# Mutating a Nanobody Against a Translation Elongation Factor-like Protein

The target was a translation elongation factor-like protein from Chloroflexota.

Target sequence: MSEVEIGKVTDFFAKPVVAGIQLSSALRIGDKIHVKGNSTDMELTVKSMQIERVSVTEGKPGDIVGVEVPDRVRRGDKVYRITEGP

Starting nanobody, numbered sequentially: QVQLVESGGGLVQAGDSLRLSCAASGRSLNPYVFAWFRQAPGKEREFVAAISWFDGNTYYADSVRGRFTISKDNAKNTVNLRMNSLKSEDTAIYYCAAERQRGIRRRFRPEEVDYWGQGTQVTVSS

The predicted pose of the binder on its target:
């Protein structure tokens, strides 16, 4: 199992619970991600993604995407894609 | 902040199936991984199965893989454990547990559980 940094949290919305993430690498529905910061440490499978309130299946480097998350995240938290190892 | 109530335990014969249910209540279940642990007489609580509420990812102890199935019902706020092909060594008190997600989940230890149910007895006779 390995992790590659793919973005940072830039915003958080409480209703619905959504992280705004500025991407530095591609992200797709179904990717497993790890969000980590001083008070944040969570793993999730991306089940929804939006750009400017429009649902998308992929975000590209430079995009700011909204991703539904299970709990609060903080601005500046780092976002990693998790890939399965042997 | 999360309350857990188990049901469905009982006395069955080896080879039988049984379904346990855990009713969960709280403001939001999404932050939690729900698990079943079990404790046989004279032994420590051991992990059985878990499900992440948010995305439905499941995890199983090797001793039950292929025989037990964990699932959730979003409408009823329940976590269910279907136990097939029961053996005498499955005899234990089964506990529902909730643990706030922390990091990449690869182990489930009783010390990290935030909330416990009171348990339900499963007895498998030969």

All structures and binding effects described here were predicted by computer, and none was measured experimentally.

## Step 1: E99Y

The first mutation replaced Glu99, a CDR3 residue with no lasting contact with the target. The variant was a better predicted binder and became the current lead. Tyr99 did not engage the target either, so contacts did not explain the gain, though removing a negative charge may have suited this acid-rich site.

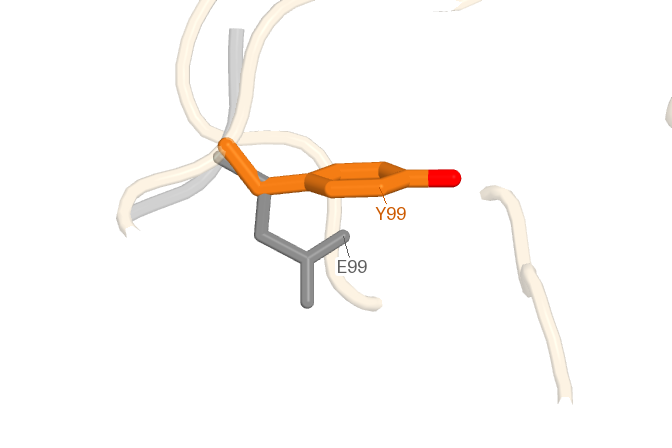
E99Y, with the old side chain in gray and the new in orange; target residues, blue in other close-ups, are too distant to appear. These views use one predicted model apiece and draw its polar contacts as dashes; a bond that most other predictions lack is treated as absent in the text.

## Step 2: F54D and I104F

Phe54 in CDR2 lay against target Leu44, Lys47, Glu68, Val69 and Pro70, with a backbone hydrogen bond to Lys47. Ile104 in CDR3 rested on target Met1, Glu3, His34 and Ile82. Changing them to aspartate and phenylalanine gave a design that ranked far worse than the current lead.

It could not be placed reliably on the target. A charge on a largely nonpolar patch or extra bulk at 104 could have been responsible.

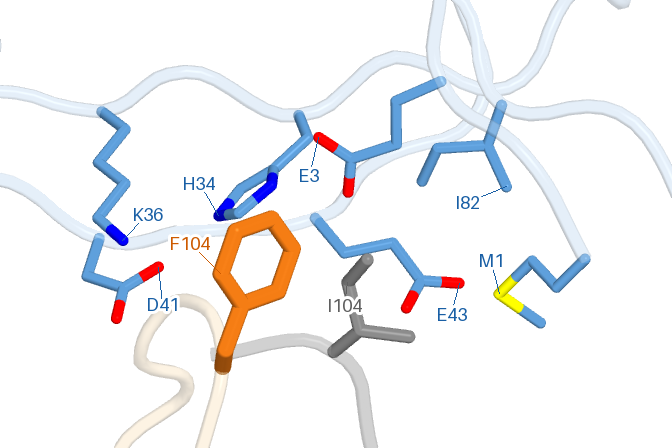
I104F, overlaid on the earlier pose, with target Met1, Glu3, His34, Lys36, Asp41, Glu43 and Ile82.

## Step 3: F54E and Q101R

Glutamate replaced Phe54 on that same patch, while arginine replaced CDR3's Gln101, which only grazed target Asp41, Met42 and Glu43. The pair scored far below the current lead.

No dependable binding orientation emerged. Trading a ring for an acid beside target Glu68 was a plausible cause, but Q101R may have contributed.

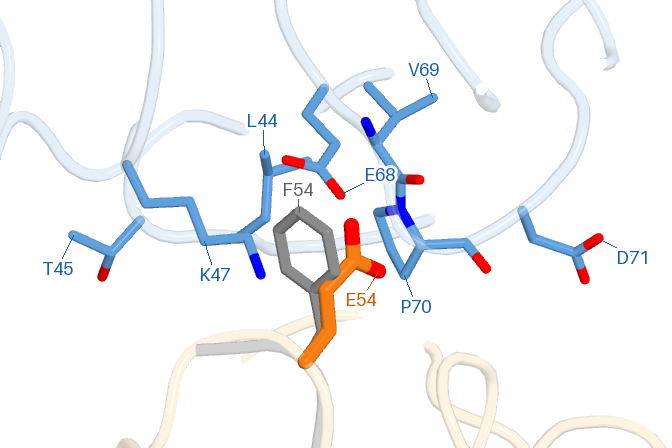
F54E, overlaid on the earlier pose, with target Leu44, Thr45, Lys47, Glu68, Val69, Pro70 and Asp71.

## Step 4: Q101V and R106Q

The loosely engaged Gln101 became valine, and Arg106, a CDR3 residue leaning on target Met1, became glutamine. The modelled interface deteriorated, and the pair was dropped.

Val101 settled against target Met42, whereas Gln106 held no stable contact. Losing the arginine's contact and charge may have outweighed the new packing, although the effects were not separated.

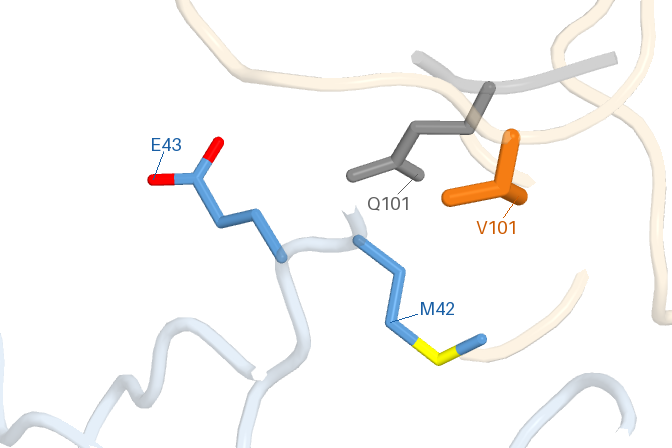
Q101V beside target Met42 and Glu43.

## Step 5: G103H

Gly103 in CDR3 shared a backbone-to-backbone hydrogen bond with target Asp41. With histidine there, the design scored above the current lead and replaced it, carrying E99Y along.

His103 itself only brushed target Ser39 and Asp41. Its neighbour Arg102, however, gained a hydrogen bond to the backbone of target Ser39, a backbone pairing with Asp41 and packing against Asp71. Glycine is unusually flexible, so replacing it may have favored a loop shape that presented Arg102 better.

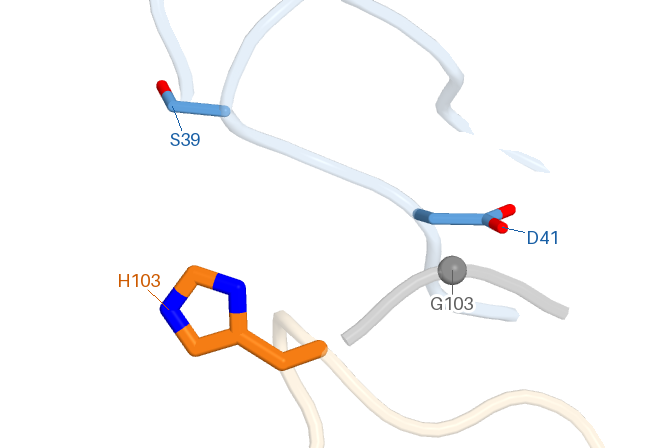
G103H near target Ser39 and Asp41, with the old binder overlaid on the new pose.

## Step 6: R102L

Besides its bonds to target Ser39 and Asp41, Arg102 lay along Thr40, Met42, Asp71 and Arg72, formed a salt bridge with Asp71 and sat near the like-charged Arg74. Substituting leucine produced a poorer predicted binder, so arginine stayed.

Leu102 made only glancing contact with target Asp41. The binder's Gln101 moved its hydrogen bond from the backbone of target Glu43 to that of Asp41 and left Pro70, while its Arg105 exchanged a bond to target His34 for packing on Met1. The long, polar arginine probably helped position the whole loop.

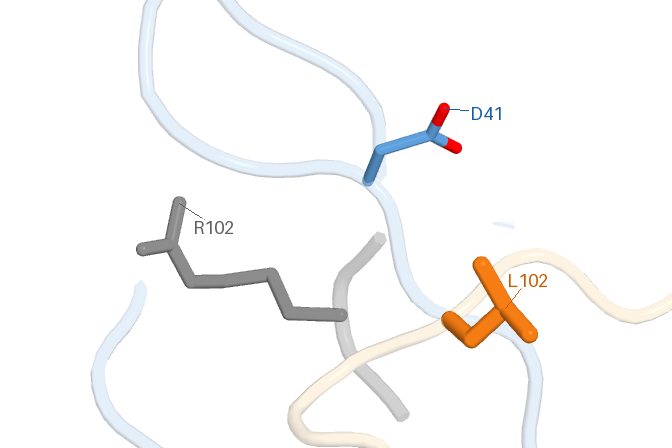
R102L near target Asp41, with the old binder overlaid on the new pose.

## Step 7: V33I and Q101V

Val33 in CDR1, which had no persistent target contact, became isoleucine. Gln101, by now hydrogen-bonded to the backbone of target Glu43 and touching Pro70, became valine. The modelled interface improved, and both mutations joined E99Y and G103H in the current lead.

Ile33 remained unengaged, Val101 kept the contact with target Pro70, and the binder's Arg106 gained packing against target Met1. A small hydrophobic side chain plausibly suited the proline ring, but neither mutation could be credited alone. Q101V had also been part of the losing pair in step 4, so its partner or the background evidently mattered.

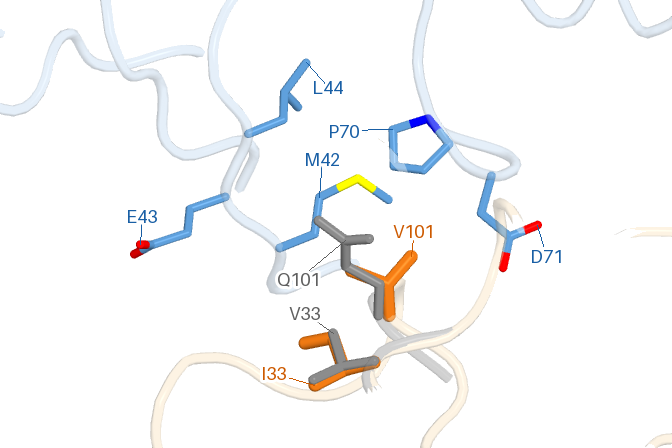
Q101V and V33I, with target Met42, Glu43, Leu44, Pro70 and Asp71.

## Step 8: Y59P

Proline was introduced at Tyr59, a CDR2 residue hydrogen-bonded to target Glu43. This variant ranked far worse than the current lead.

Pro59 had no lasting contact. The binder also lost the bond from Asn57 to target Thr45 and the links from Arg105 to target Glu3 and His34, although Ile104 gained packing on target His34, Asp41 and Glu43. Proline lacks tyrosine's hydroxyl and constrains the backbone, which may explain why the disturbance spread.

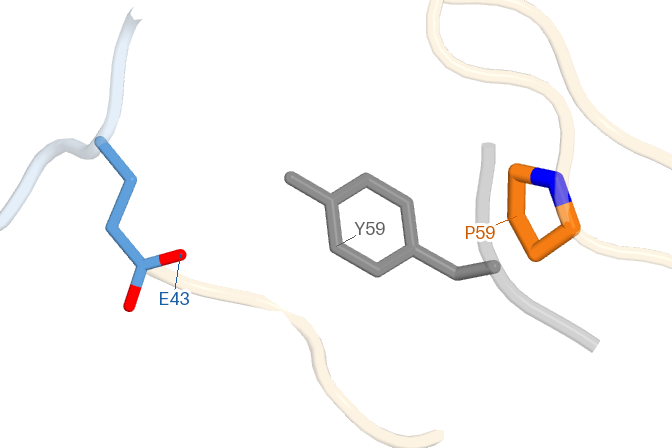
Y59P beside target Glu43.

## Step 9: R105N and R106H

Arg105 in CDR3 formed salt bridges with target Glu3 and Glu43, hydrogen-bonded to His34 and lay against Asp41. The binder's Arg106 paired with target Glu43 and Glu84 and touched Met1, close to the positive Lys32. With asparagine and histidine in their places, the modelled interface deteriorated sharply.

Both new residues merely skimmed target Asp41, and Asn105 also Glu43. The binder's Tyr59 lost its hydrogen bond, while Val101 gained contact with target Met42. Shorter, largely neutral side chains probably could not satisfy this cluster of acids.

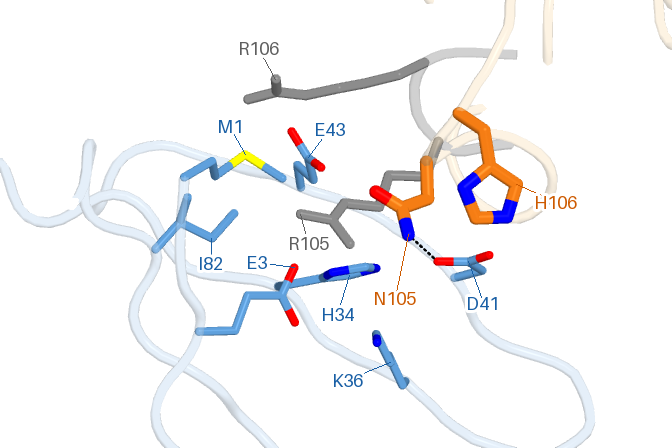
R105N and R106H, with target Met1, Glu3, His34, Lys36, Asp41, Glu43 and Ile82.

## Step 10: R100A

Arg100 in CDR3, the salt-bridge partner of target Asp71, was trimmed to alanine. The result was a much poorer predicted binder than the current lead.

Ala100 no longer engaged the target, and the backbone bond between the binder's Ile104 and target Asp41 disappeared too. The charge pair likely helped anchor the loop as well as supplying attraction.

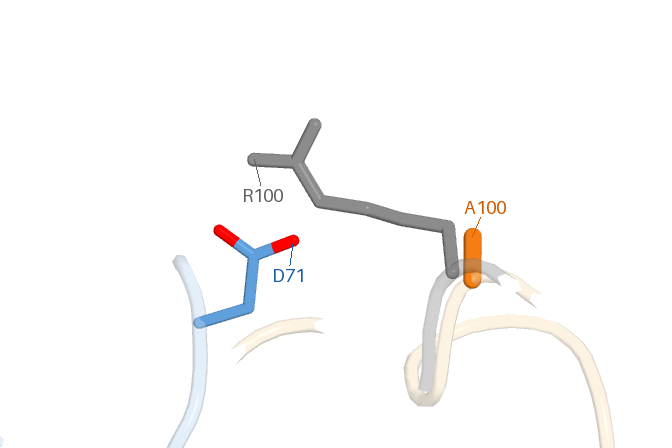
R100A beside target Asp71.

## Step 11: F54L

Phe54, still seated among target Leu44, Lys47, Glu68, Val69 and Pro70, was changed on its own to leucine. The design scored far below the current lead.

Its placement was too uncertain for contacts to be assigned. Since leucine is also nonpolar, hydrophobicity alone seemed insufficient, and the patch may require the broad, flat face of a ring.

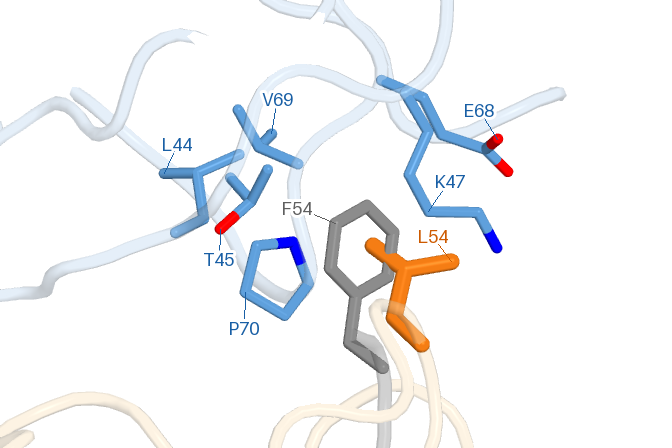
F54L with target Leu44, Thr45, Lys47, Glu68, Val69 and Pro70.

## Step 12: F54W

Tryptophan next took the place of Phe54 on the same patch. It ranked worse, and phenylalanine was retained.

Trp54 preserved the packing partners and the backbone bond to target Lys47, consistent with a preference for aromatic rings. Elsewhere, the binder's Tyr59 lost its bond to target Glu43, Arg106 stopped packing on that residue, and Val101 gained contact with target Met42. The larger ring may have shifted how the nanobody sat.

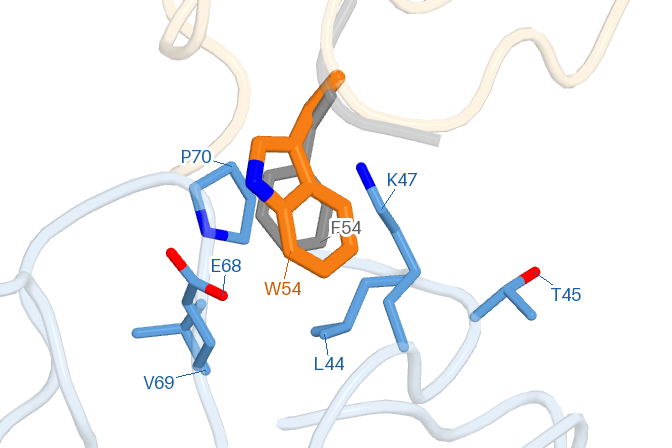
F54W with target Leu44, Thr45, Lys47, Glu68, Val69 and Pro70.

## Step 13: R105G

This mutation removed the side chain of Arg105, which engaged target Glu3, His34, Asp41 and Glu43. The glycine variant was a poorer predicted binder than the current lead.

Gly105 barely reached target Asp41, and the binder's Tyr59 again lost its bond to target Glu43. The missing salt bridges were the likely cost. The setback was smaller than in step 9, hinting that Arg106 mattered too, although the replacements at 105 differed.

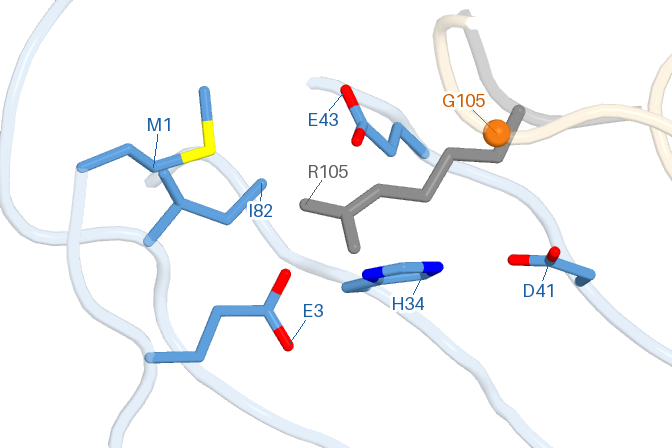
R105G with target Met1, Glu3, His34, Asp41, Glu43 and Ile82.

## Step 14: Y59L and I104V

Leucine replaced Tyr59, the hydrogen-bond partner of target Glu43, and valine replaced Ile104, whose backbone paired with that of target Asp41. Together they scored far below the current lead.

Leu59 made no stable contact, and Val104 only grazed target Asp41. The binder's Arg105 lost its bond to target His34, and Arg106 its salt bridge to target Glu84. As in step 8, removing the tyrosine may have loosened a wider polar network, but I104V could have shared the blame.

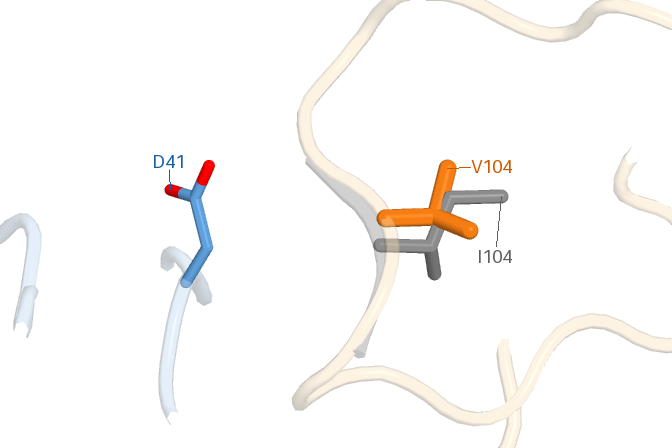
I104V beside target Asp41.

## Step 15: D55G

Asp55 in CDR2 rested against target Thr45 and hydrogen-bonded to its backbone. When it became glycine, the modelled interface deteriorated severely, and the mutation was discarded.

No trustworthy arrangement of the complex was found. Glycine removed a hydrogen-bond acceptor and added flexibility next to the binder's Phe54, possibly unsettling both positions.

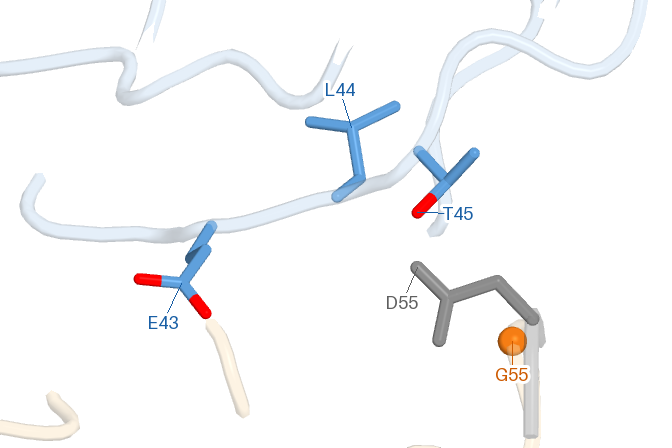
D55G with target Glu43, Leu44 and Thr45.

## Step 16: F54N

Phe54 was exchanged for asparagine at its seat around target Leu44, Val69 and Pro70. This gave a much poorer predicted binder than the current lead.

The variant could not be positioned with confidence. Asparagine is uncharged, which suggested that losing the ring was damaging even without the negative charge introduced in steps 2 and 3.

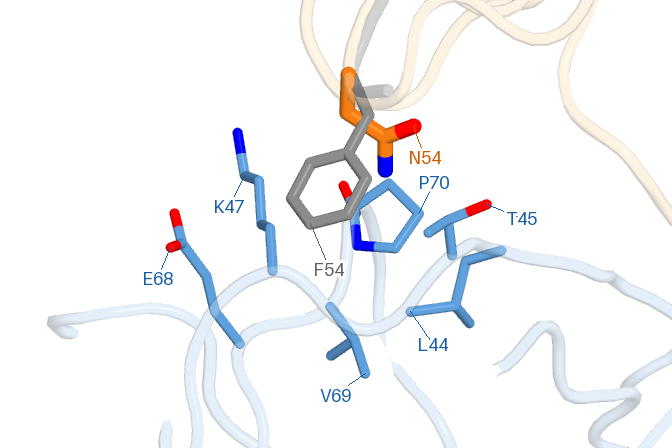
F54N, overlaid on the earlier pose, with target Leu44, Thr45, Lys47, Glu68, Val69 and Pro70.

## Step 17: N57D

Asn57 in CDR2, hydrogen-bonded to target Thr45, became the similarly shaped aspartate. The design ranked far worse and was not kept.

Asp57 retained that bond and added a salt bridge to target Lys32, while the binder's Ile104 lost its backbone pairing with target Asp41. The local contacts did not explain so large a drop. Extra negative charge facing an acid-rich surface was one possible cause.

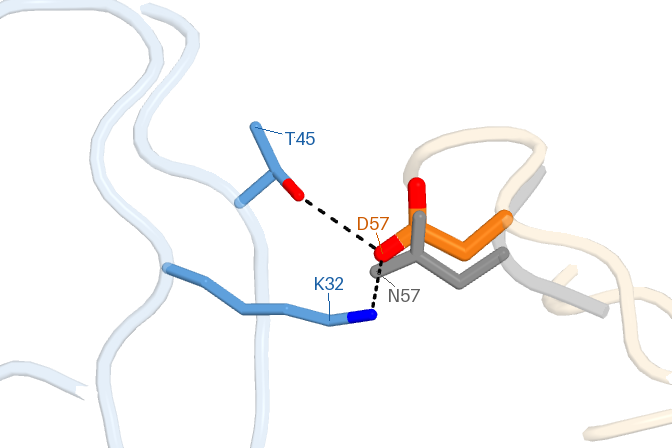
N57D with target Lys32 and Thr45.

## The resulting design

The best design carried V33I, E99Y, Q101V and G103H, and it was a far better predicted binder than the starting nanobody.

Final sequence: QVQLVESGGGLVQAGDSLRLSCAASGRSLNPYIFAWFRQAPGKEREFVAAISWFDGNTYYADSVRGRFTISKDNAKNTVNLRMNSLKSEDTAIYYCAAYRVRHIRRRFRPEEVDYWGQGTQVTVSS

Its interface was predicted with confidence. Of the mutated residues, only Val101 made a substantial target contact, so much of the gain was probably indirect.

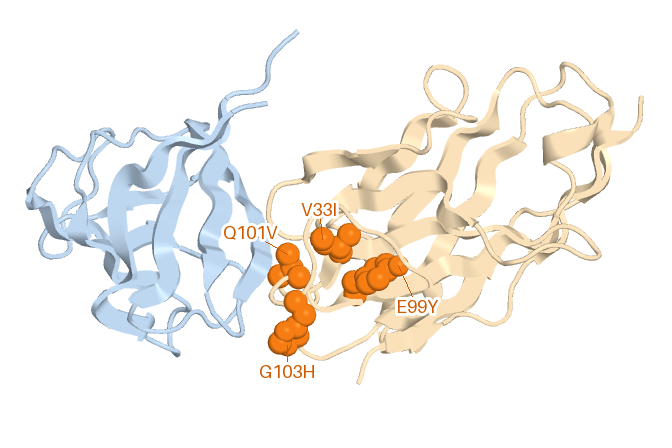
The final complex, with the target in pale blue, the binder in pale orange and the mutated side chains as orange spheres.

## What this target wants from a binder

In CDR2, the predictions favored phenylalanine at 54, covering target Leu44, Lys47, Glu68, Val69 and Pro70. They also favored hydrogen-bonding partners along the adjoining target strand: Asp55 and a neutral Asn57 for target Thr45, and Tyr59 for target Glu43.

In CDR3, they favored long, positive side chains. Arg100 paired with target Asp71, Arg105 with target Glu3 and Glu43, and Arg106 with target Glu43 and Glu84. The backbones of Arg102 and Ile104 held target Asp41, while the compact Val101 met target Pro70. The binder's Pro31 and Arg107 contacted target Asp71 and Asp41, respectively, but were never varied.

The predictions argued against nonaromatic residues at 54 and, less strongly, the bulkier tryptophan. They also disfavored glycine at 55, an acid at 57, proline at 59, and shorter, neutral replacements for the tested CDR3 arginines.